# Reading an antibody interface with ribonuclease VapC

The target is ribonuclease VapC: MILDTNYLIDLFSGKSRAHEKAEDLQRNQEIQRVPVPVLSELEYGAEWVLDEHERRRIRNLSRMYSITRLDEEMAIRAGQLLARADGSAGSETGPDMIDALVASVAETVDERVVTDNVTDFERLGVSVESF

The starting binder is an antibody Fv: VH: DVQLQESGPSLVKPSQTLSLTCSVTGDTRSSRYWSWIRKFPGNRLEYMGYVADNGSTYYNPSLKSRISITRDTSKNQYYLDLNSVTTEDTATYYCANTGFGYWGQGTLVTVSA VL: DIVLTQSPATLSVTPGNSVSLSCRASQSVKPWLHWYQQKSHESPRLLIKAASTRLSGIPSRFSGSGSGTDFTLSINSVETEDFGMYFCQQLRQLPFTFGGGTKLEIK

The predicted pose of the binder on its target:
């Protein structure tokens, strides 16, 4: 399972739906991966938005989850996925490059993305595990 | 908890410099950025800029060359200077901490001849 | 600059009914959006941070949802103390712009 930023923010803030999903993933012994682009988004929030408790949880992510690095193939694929999603939508709303990078990791390892932003990840062509 | 309070003149003449002080008390350990925001009479809010604890600044391009935000860390005070004001700068001015969870009470500044 | 469009401009509601306020961003702000309440002659009060996280002391009838460009503030069973202005703010990109506001008033 590939963990998206929104899921982790809700989990760290104690939201019941995210907590229930986390219990399900643990109960099913799912491998839980955090792509490095998600770390960038979380650290942005730690600078401007998140409180001290949430910042400590971010610093401890590698103790709780497998951190998945990006390689050249994933970076190239993310650009392709985003360009195709933009071309099919024709709107200002939709996935961004961070979403596309997350999706390329999910595609490469053949895993679902845990997110509440189902529409954007489906437009990127990856399977979603909603919460 | 953090408490913020704005102070300064309530009336400024056109072409003068508007100067305000934000005084901060309480626990500031989790706040690194101190922002100024203003609310115009028509209820539009505008983010003006910040000064950080390390002295770095950001100014909204709409105010560039007229705005300066400075600090005195020994006093926990943060200062807004807005040069060459016009009547269009009439607004309620607020300071806020990082994360925007704490705001001052606001101070109305009227720019009038 | 990221433009935030709030709708409707005014909501008239009878106390006890529920409402939803919309904030739409000109580009993704995922999820760095705040919701504020501002009553007459008061400073803005942060209700919701990061799209959906309610701050301590905020009544549970307030909730936030959304991601990307489309965000909603919901107030279940509006109380008389809830009337006033509501603003969204994005923190994805400087300047941290605000929406134009929604006025919640008694019907």

Binder residues carry the prefix HC (heavy chain) or LC (light chain), and unprefixed residues belong to the target. Numbering runs sequentially along each chain, without an antibody scheme. All structures and binding effects here are predictions, not measurements.

The site is mostly helical. Target Trp48 meets HC Tyr33, HC Tyr50, HC Thr98 and LC Phe96, while LC Trp32 lies against Ile9, Tyr44, Gly45 and Val49. Around these nonpolar contacts sit acidic target residues, including Asp10, Glu47, Asp51, Glu54 and Asp99.

Each mutant is built from and compared with the incumbent, the best design so far.

## HC R32Y and LC F96M

Suppose we drop HC R32Y with LC F96M from the panel. Would we miss a better binder?

Result: No; predicted binding declines sharply, and the starting design remains the incumbent.

HC Arg32, in CDR-H1, forms a salt bridge with Glu47, and LC Phe96, in CDR-L3, rests against Trp48. The mutant cannot be placed reliably on the target, so its contacts are unknown. Losing either the charge or the aromatic ring could be responsible.

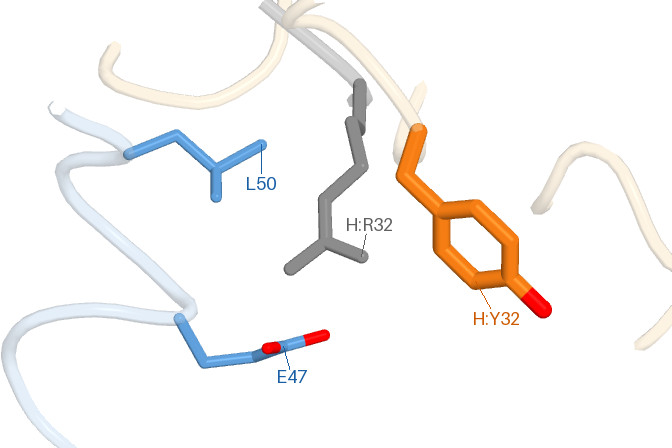
HC R32Y near target Glu47 and Leu50, with the old side chain in gray, the new one in orange and target residues in blue. The close-ups each come from a single predicted structure, whose polar contacts are dashed; the description keeps to bonds found in a majority of the models.

## LC K49R

Does LC K49R make this antibody a weaker binder of VapC?

Result: No, predicted binding is about unchanged, and the lysine stays.

Framework residue LC Lys49 pairs with Asp51 and Glu54. Arginine preserves those salt bridges and adds packing against Asp51, while contacts elsewhere are both gained and lost. Either positive side chain seems to satisfy this acidic patch.

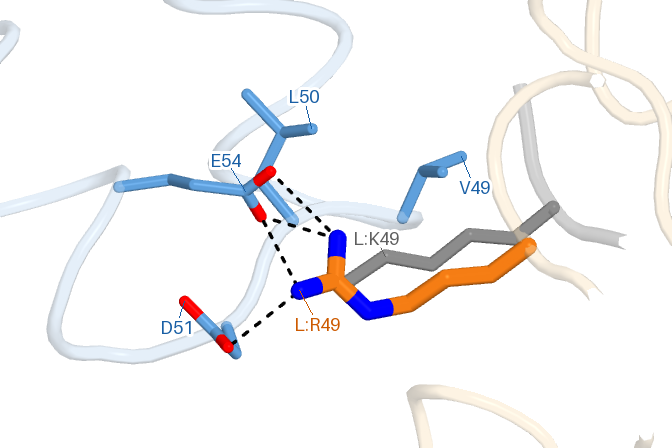
LC K49R beside target Val49, Leu50, Asp51 and Glu54.

## HC S30H and LC P31R

Would HC S30H with LC P31R bind any differently from the incumbent?

Result: Yes, it is predicted to bind more strongly, and both substitutions are carried forward.

In CDR-H1, HC Ser30 only grazes Arg55, whereas histidine lies against Glu52 and hydrogen-bonds to it. In CDR-L1, LC Pro31 touches Ile9. Arginine keeps that contact, packs against Asn6, hydrogen-bonds to its backbone and forms a salt bridge with Asp10. Neighboring LC Lys30 trades Asp4 for Asp96 as a partner. Both new side chains engage target acids, so either or both may supply the gain.

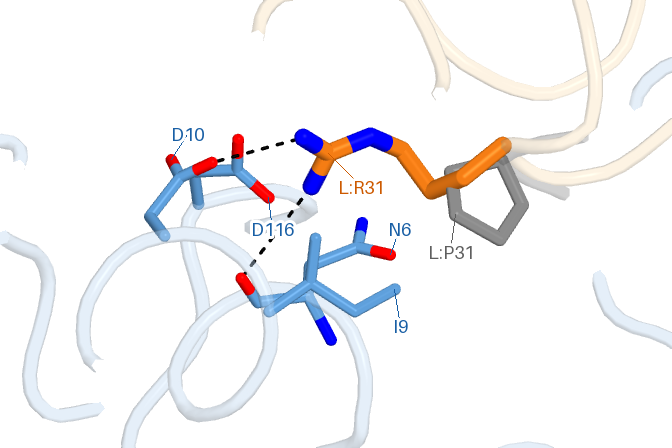
LC P31R among target Asn6, Ile9, Asp10 and Asp116.

## HC G99M and LC W32F

Is binding lower or higher after HC G99M and LC W32F?

Result: Lower, by prediction, so neither is kept.

HC Gly99, in CDR-H3, shares a backbone-to-backbone hydrogen bond with Trp48. Methionine loses it and merely brushes the surface. In CDR-L1, phenylalanine touches the same residues as LC Trp32, with a smaller ring. Elsewhere, hydrogen bonds to Glu52, Asn6 and Asp10 disappear as contacts with Asp116 and Lys15 form. The smaller ring may fill its space less well, but its effect is not isolated.

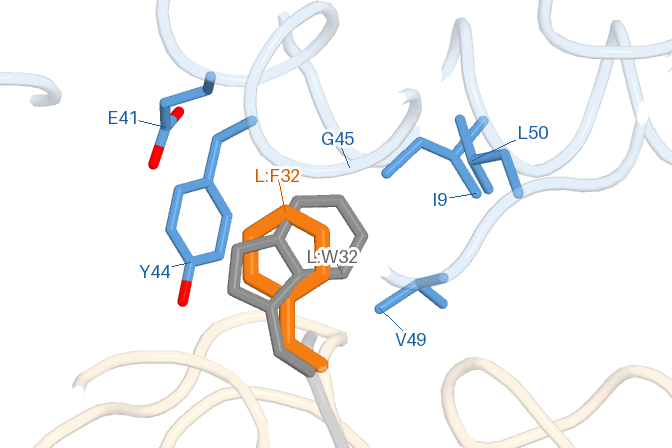
LC W32F with target Ile9, Tyr44, Gly45 and Val49.

## HC Y50L and LC T53R

Should HC Y50L with LC T53R be considered a gain-of-binding mutant?

Result: No, it is predicted to lose a great deal of binding, and the incumbent stands.

Leucine still touches Trp48, as HC Tyr50 does from CDR-H2, but offers no flat aromatic face. In CDR-L2, LC Thr53 packs against Ser13 and hydrogen-bonds to it. Arginine instead reaches Asp51 and Glu54, close to the positive target residue Arg57. HC Tyr33 also loses Glu47, and HC His30 its hydrogen bond to Glu52. The new salt bridges may add little, since LC Lys49 already serves those acids, while repulsion or the missing ring may cost more.

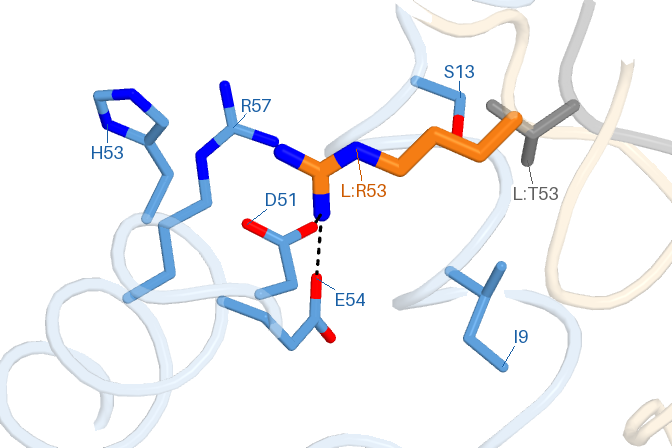
LC T53R near target Ser13, Asp51, Glu54 and Arg57.

## HC G99Y

Assume HC G99Y is introduced. Is binding predicted to drop?

Result: No, it is predicted to stay about level, and the incumbent is unchanged.

Tyrosine gives up glycine's backbone hydrogen bond with Trp48 but lies along Trp48, Val49, Leu50 and Asp51. Hydrogen bonds also shift at HC Arg32 and LC Ser52. The gains and losses plausibly cancel, and the position appears to have room for a large side chain.

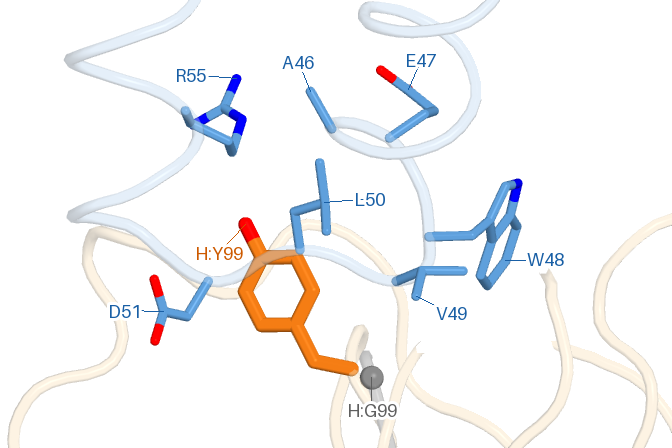
HC G99Y alongside target Trp48, Val49, Leu50 and Asp51.

## LC K49Y and LC L91Y

Would leaving out LC K49Y with LC L91Y mean missing a better binder?

Result: No; computed binding falls steeply, and the pair is discarded.

LC Tyr49 touches Val49 and hydrogen-bonds to Asp51, but cannot reproduce lysine's salt bridges. In CDR-L3, LC Tyr91 keeps leucine's backbone hydrogen bond to Tyr44 while shifting its packing from Val49 to Trp48. Meanwhile HC Tyr50 loses Trp48, and LC Trp32 and LC His34 lose Val49. Lost charge and crowding of the nonpolar center are both plausible causes.

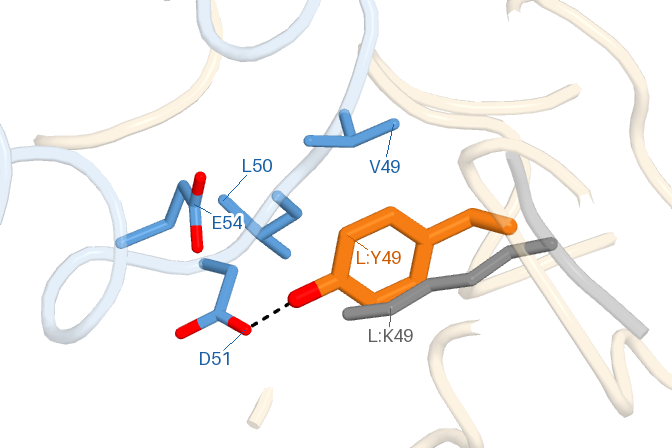
LC K49Y next to target Val49, Asp51 and Glu54.

## HC Y50I and LC R31H

Do HC Y50I and LC R31H make the antibody a weaker binder?

Result: Yes, it is predicted to be weaker, so neither goes forward.

Isoleucine maintains tyrosine's contact with Trp48, though without a ring. LC His31 retains only packing against Asn6, giving up arginine's hydrogen bond there, its Ile9 contact and its Asp10 salt bridge. A shorter, mostly neutral histidine probably suits this spot less well, although the heavy-chain substitution may share the blame.

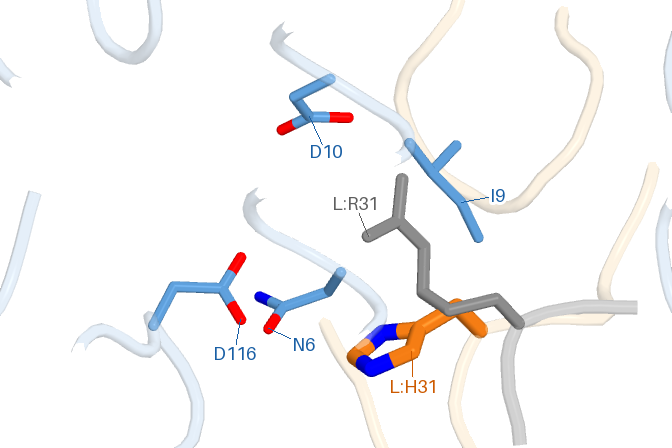
LC R31H with target Asn6, Ile9, Asp10 and Asp116.

## LC S52R

Would LC S52R leave the antibody binding any differently from the incumbent?

Result: Yes, more strongly in the prediction, and this mutant becomes the incumbent.

LC Ser52, in CDR-L2, hydrogen-bonds to Asp10 and has a backbone hydrogen bond with Lys15. Arginine keeps the backbone bond and forms salt bridges with Asp10 and Asp116. HC Phe100 also comes against Trp48. This substitution stands alone, so it earns the credit, probably because its length delivers a positive charge to acids that serine cannot pair with ionically.

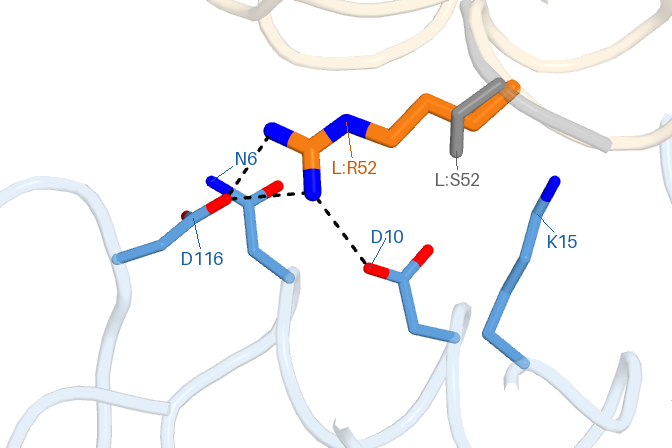
LC S52R among target Asn6, Asp10, Lys15 and Asp116.

## HC G99N and LC T53I

Is binding lower or higher after HC G99N and LC T53I?

Result: Higher, as modelled, and both join the incumbent.

HC Asn99 exchanges glycine's backbone bond with Trp48 for packing against Val49. LC Ile53 sits against Ser13, as threonine does. LC Trp32 gains Leu50, while HC Phe100 leaves Trp48. A snugger fit is possible, but these modest changes do not clearly explain the gain or show which substitution provides it.

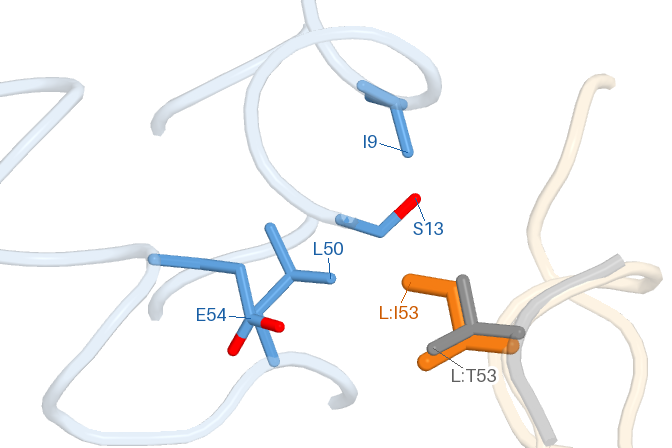
LC T53I near target Ile9, Ser13, Leu50 and Glu54.

## LC K30V and LC A50D

Does LC K30V with LC A50D count as a gain-of-binding mutant?

Result: No, the predicted loss is large, and the incumbent stays.

In the incumbent's CDR-L1, LC Lys30 forms salt bridges with Glu41, Asp96 and Asp99. In CDR-L2, LC Ala50 lightly touches Val49 and Leu50. No dependable bound structure emerges for the mutant. Valine removes the charge facing an acidic cluster, and aspartate puts a charge beside nonpolar residues, so either could be damaging.

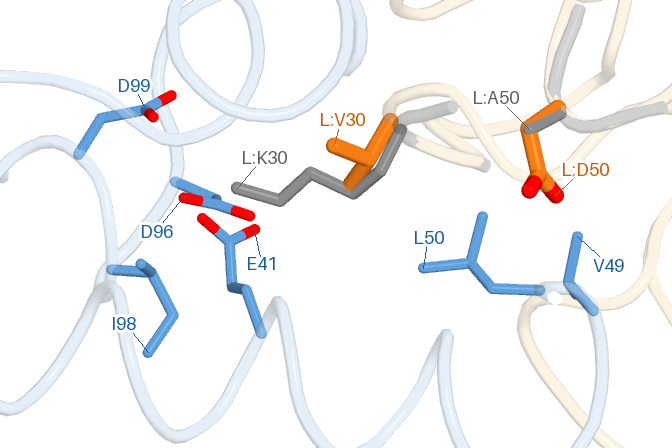
LC K30V and LC A50D laid onto the earlier design's pose, with target Glu41, Val49, Leu50, Asp96 and Asp99.

## LC F96Y

Assume LC F96Y is introduced. Is binding predicted to drop?

Result: Yes, it is predicted to drop severely, so phenylalanine remains.

LC Phe96 lies against Trp48, and tyrosine adds only a hydroxyl. Yet the mutant has no trustworthy placement, leaving no new contacts to inspect. One inference is that this spot lacks either room or a hydrogen-bond partner for the polar group.

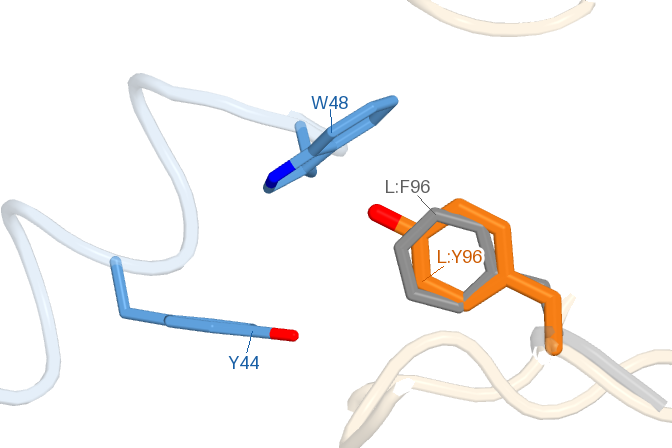
LC F96Y laid onto the earlier design's pose, beside target Tyr44 and Trp48.

## HC Y33H and LC F96A

If we drop HC Y33H with LC F96A, do we miss a better binder?

Result: No; it is expected to bind far more weakly and is set aside.

HC Tyr33, in CDR-H1, hydrogen-bonds to Glu47 and packs against Glu47 and Trp48. Histidine keeps only Trp48. LC Ala96 loses phenylalanine's contact with Trp48 and finds no lasting replacement. HC Phe100 and LC Leu94 now touch that tryptophan, but apparently cannot make up for the original rings.

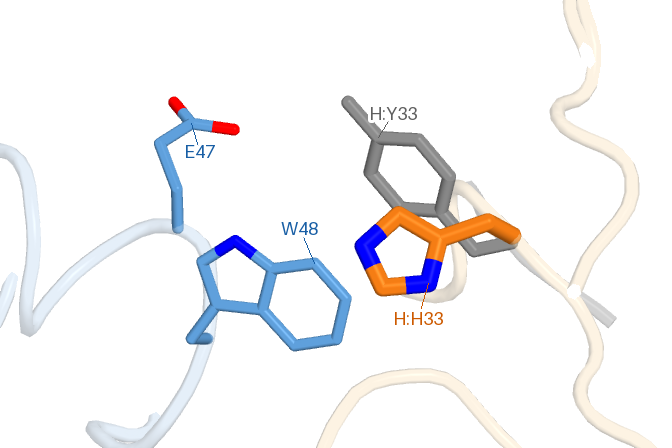
HC Y33H beside target Glu47 and Trp48.

## HC T98L and HC N99V

Do HC T98L and HC N99V make this antibody a weaker binder?

Result: Yes, predicted binding weakens, and neither is adopted.

In CDR-H3, HC Thr98 skims Glu47 and Trp48, whereas leucine makes no consistent contact. HC Val99 touches Trp48 in place of asparagine's partner, Val49. Greater hydrophobicity brings no benefit in this pair, though the contacts leave the cause of the decline unclear.

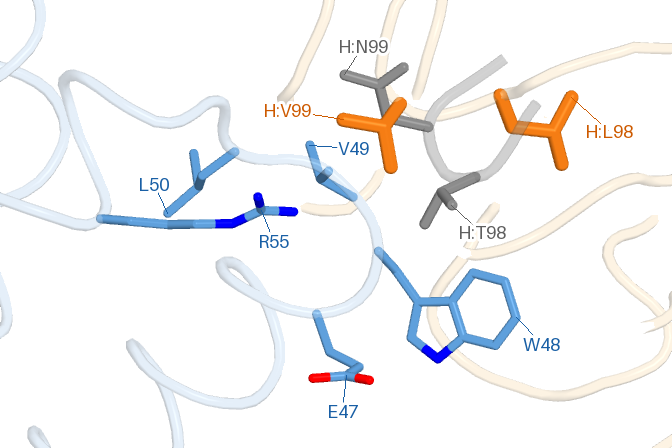
HC T98L and HC N99V near target Glu47, Trp48 and Val49.

## The final design

The best design carries HC S30H, HC G99N, LC P31R, LC S52R and LC T53I. It is predicted to bind far better than the start, with a confidently modelled interface.

Its sequence is: VH: DVQLQESGPSLVKPSQTLSLTCSVTGDTRHSRYWSWIRKFPGNRLEYMGYVADNGSTYYNPSLKSRISITRDTSKNQYYLDLNSVTTEDTATYYCANTNFGYWGQGTLVTVSA VL: DIVLTQSPATLSVTPGNSVSLSCRASQSVKRWLHWYQQKSHESPRLLIKAARIRLSGIPSRFSGSGSGTDFTLSINSVETEDFGMYFCQQLRQLPFTFGGGTKLEIK

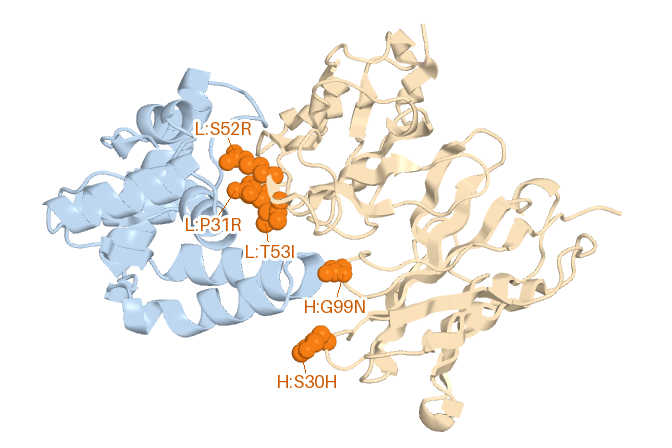
The whole final complex, with the target in pale blue, the binder in pale orange and side chains that differ from the start as orange spheres.

## What VapC wants from a binder

The predictions favor an aromatic center: HC Tyr33, HC Tyr50 and LC Phe96 around Trp48, and LC Trp32 with LC Leu91 against Val49. The evidence is clearest for LC Phe96, since the others change only in paired substitutions.

Around that center, they favor long, positive side chains facing target acids: LC Lys30 at Glu41, Asp96 and Asp99; LC Arg31 at Asp10; LC Arg52 at Asp10 and Asp116; HC Arg32 at Glu47; and lysine or arginine at LC position 49 for Asp51 and Glu54. Only LC Arg52 shows a gain on its own. LC Arg31, HC His30, HC Asn99 and LC Ile53 are favored as members of pairs.

The predictions argue against even an added hydroxyl on LC Phe96. More tentatively, they discourage shrinking the central rings, enlarging LC Leu91, removing salt-bridging charges, placing an acid at LC position 50, or bringing a positive charge near target Arg57.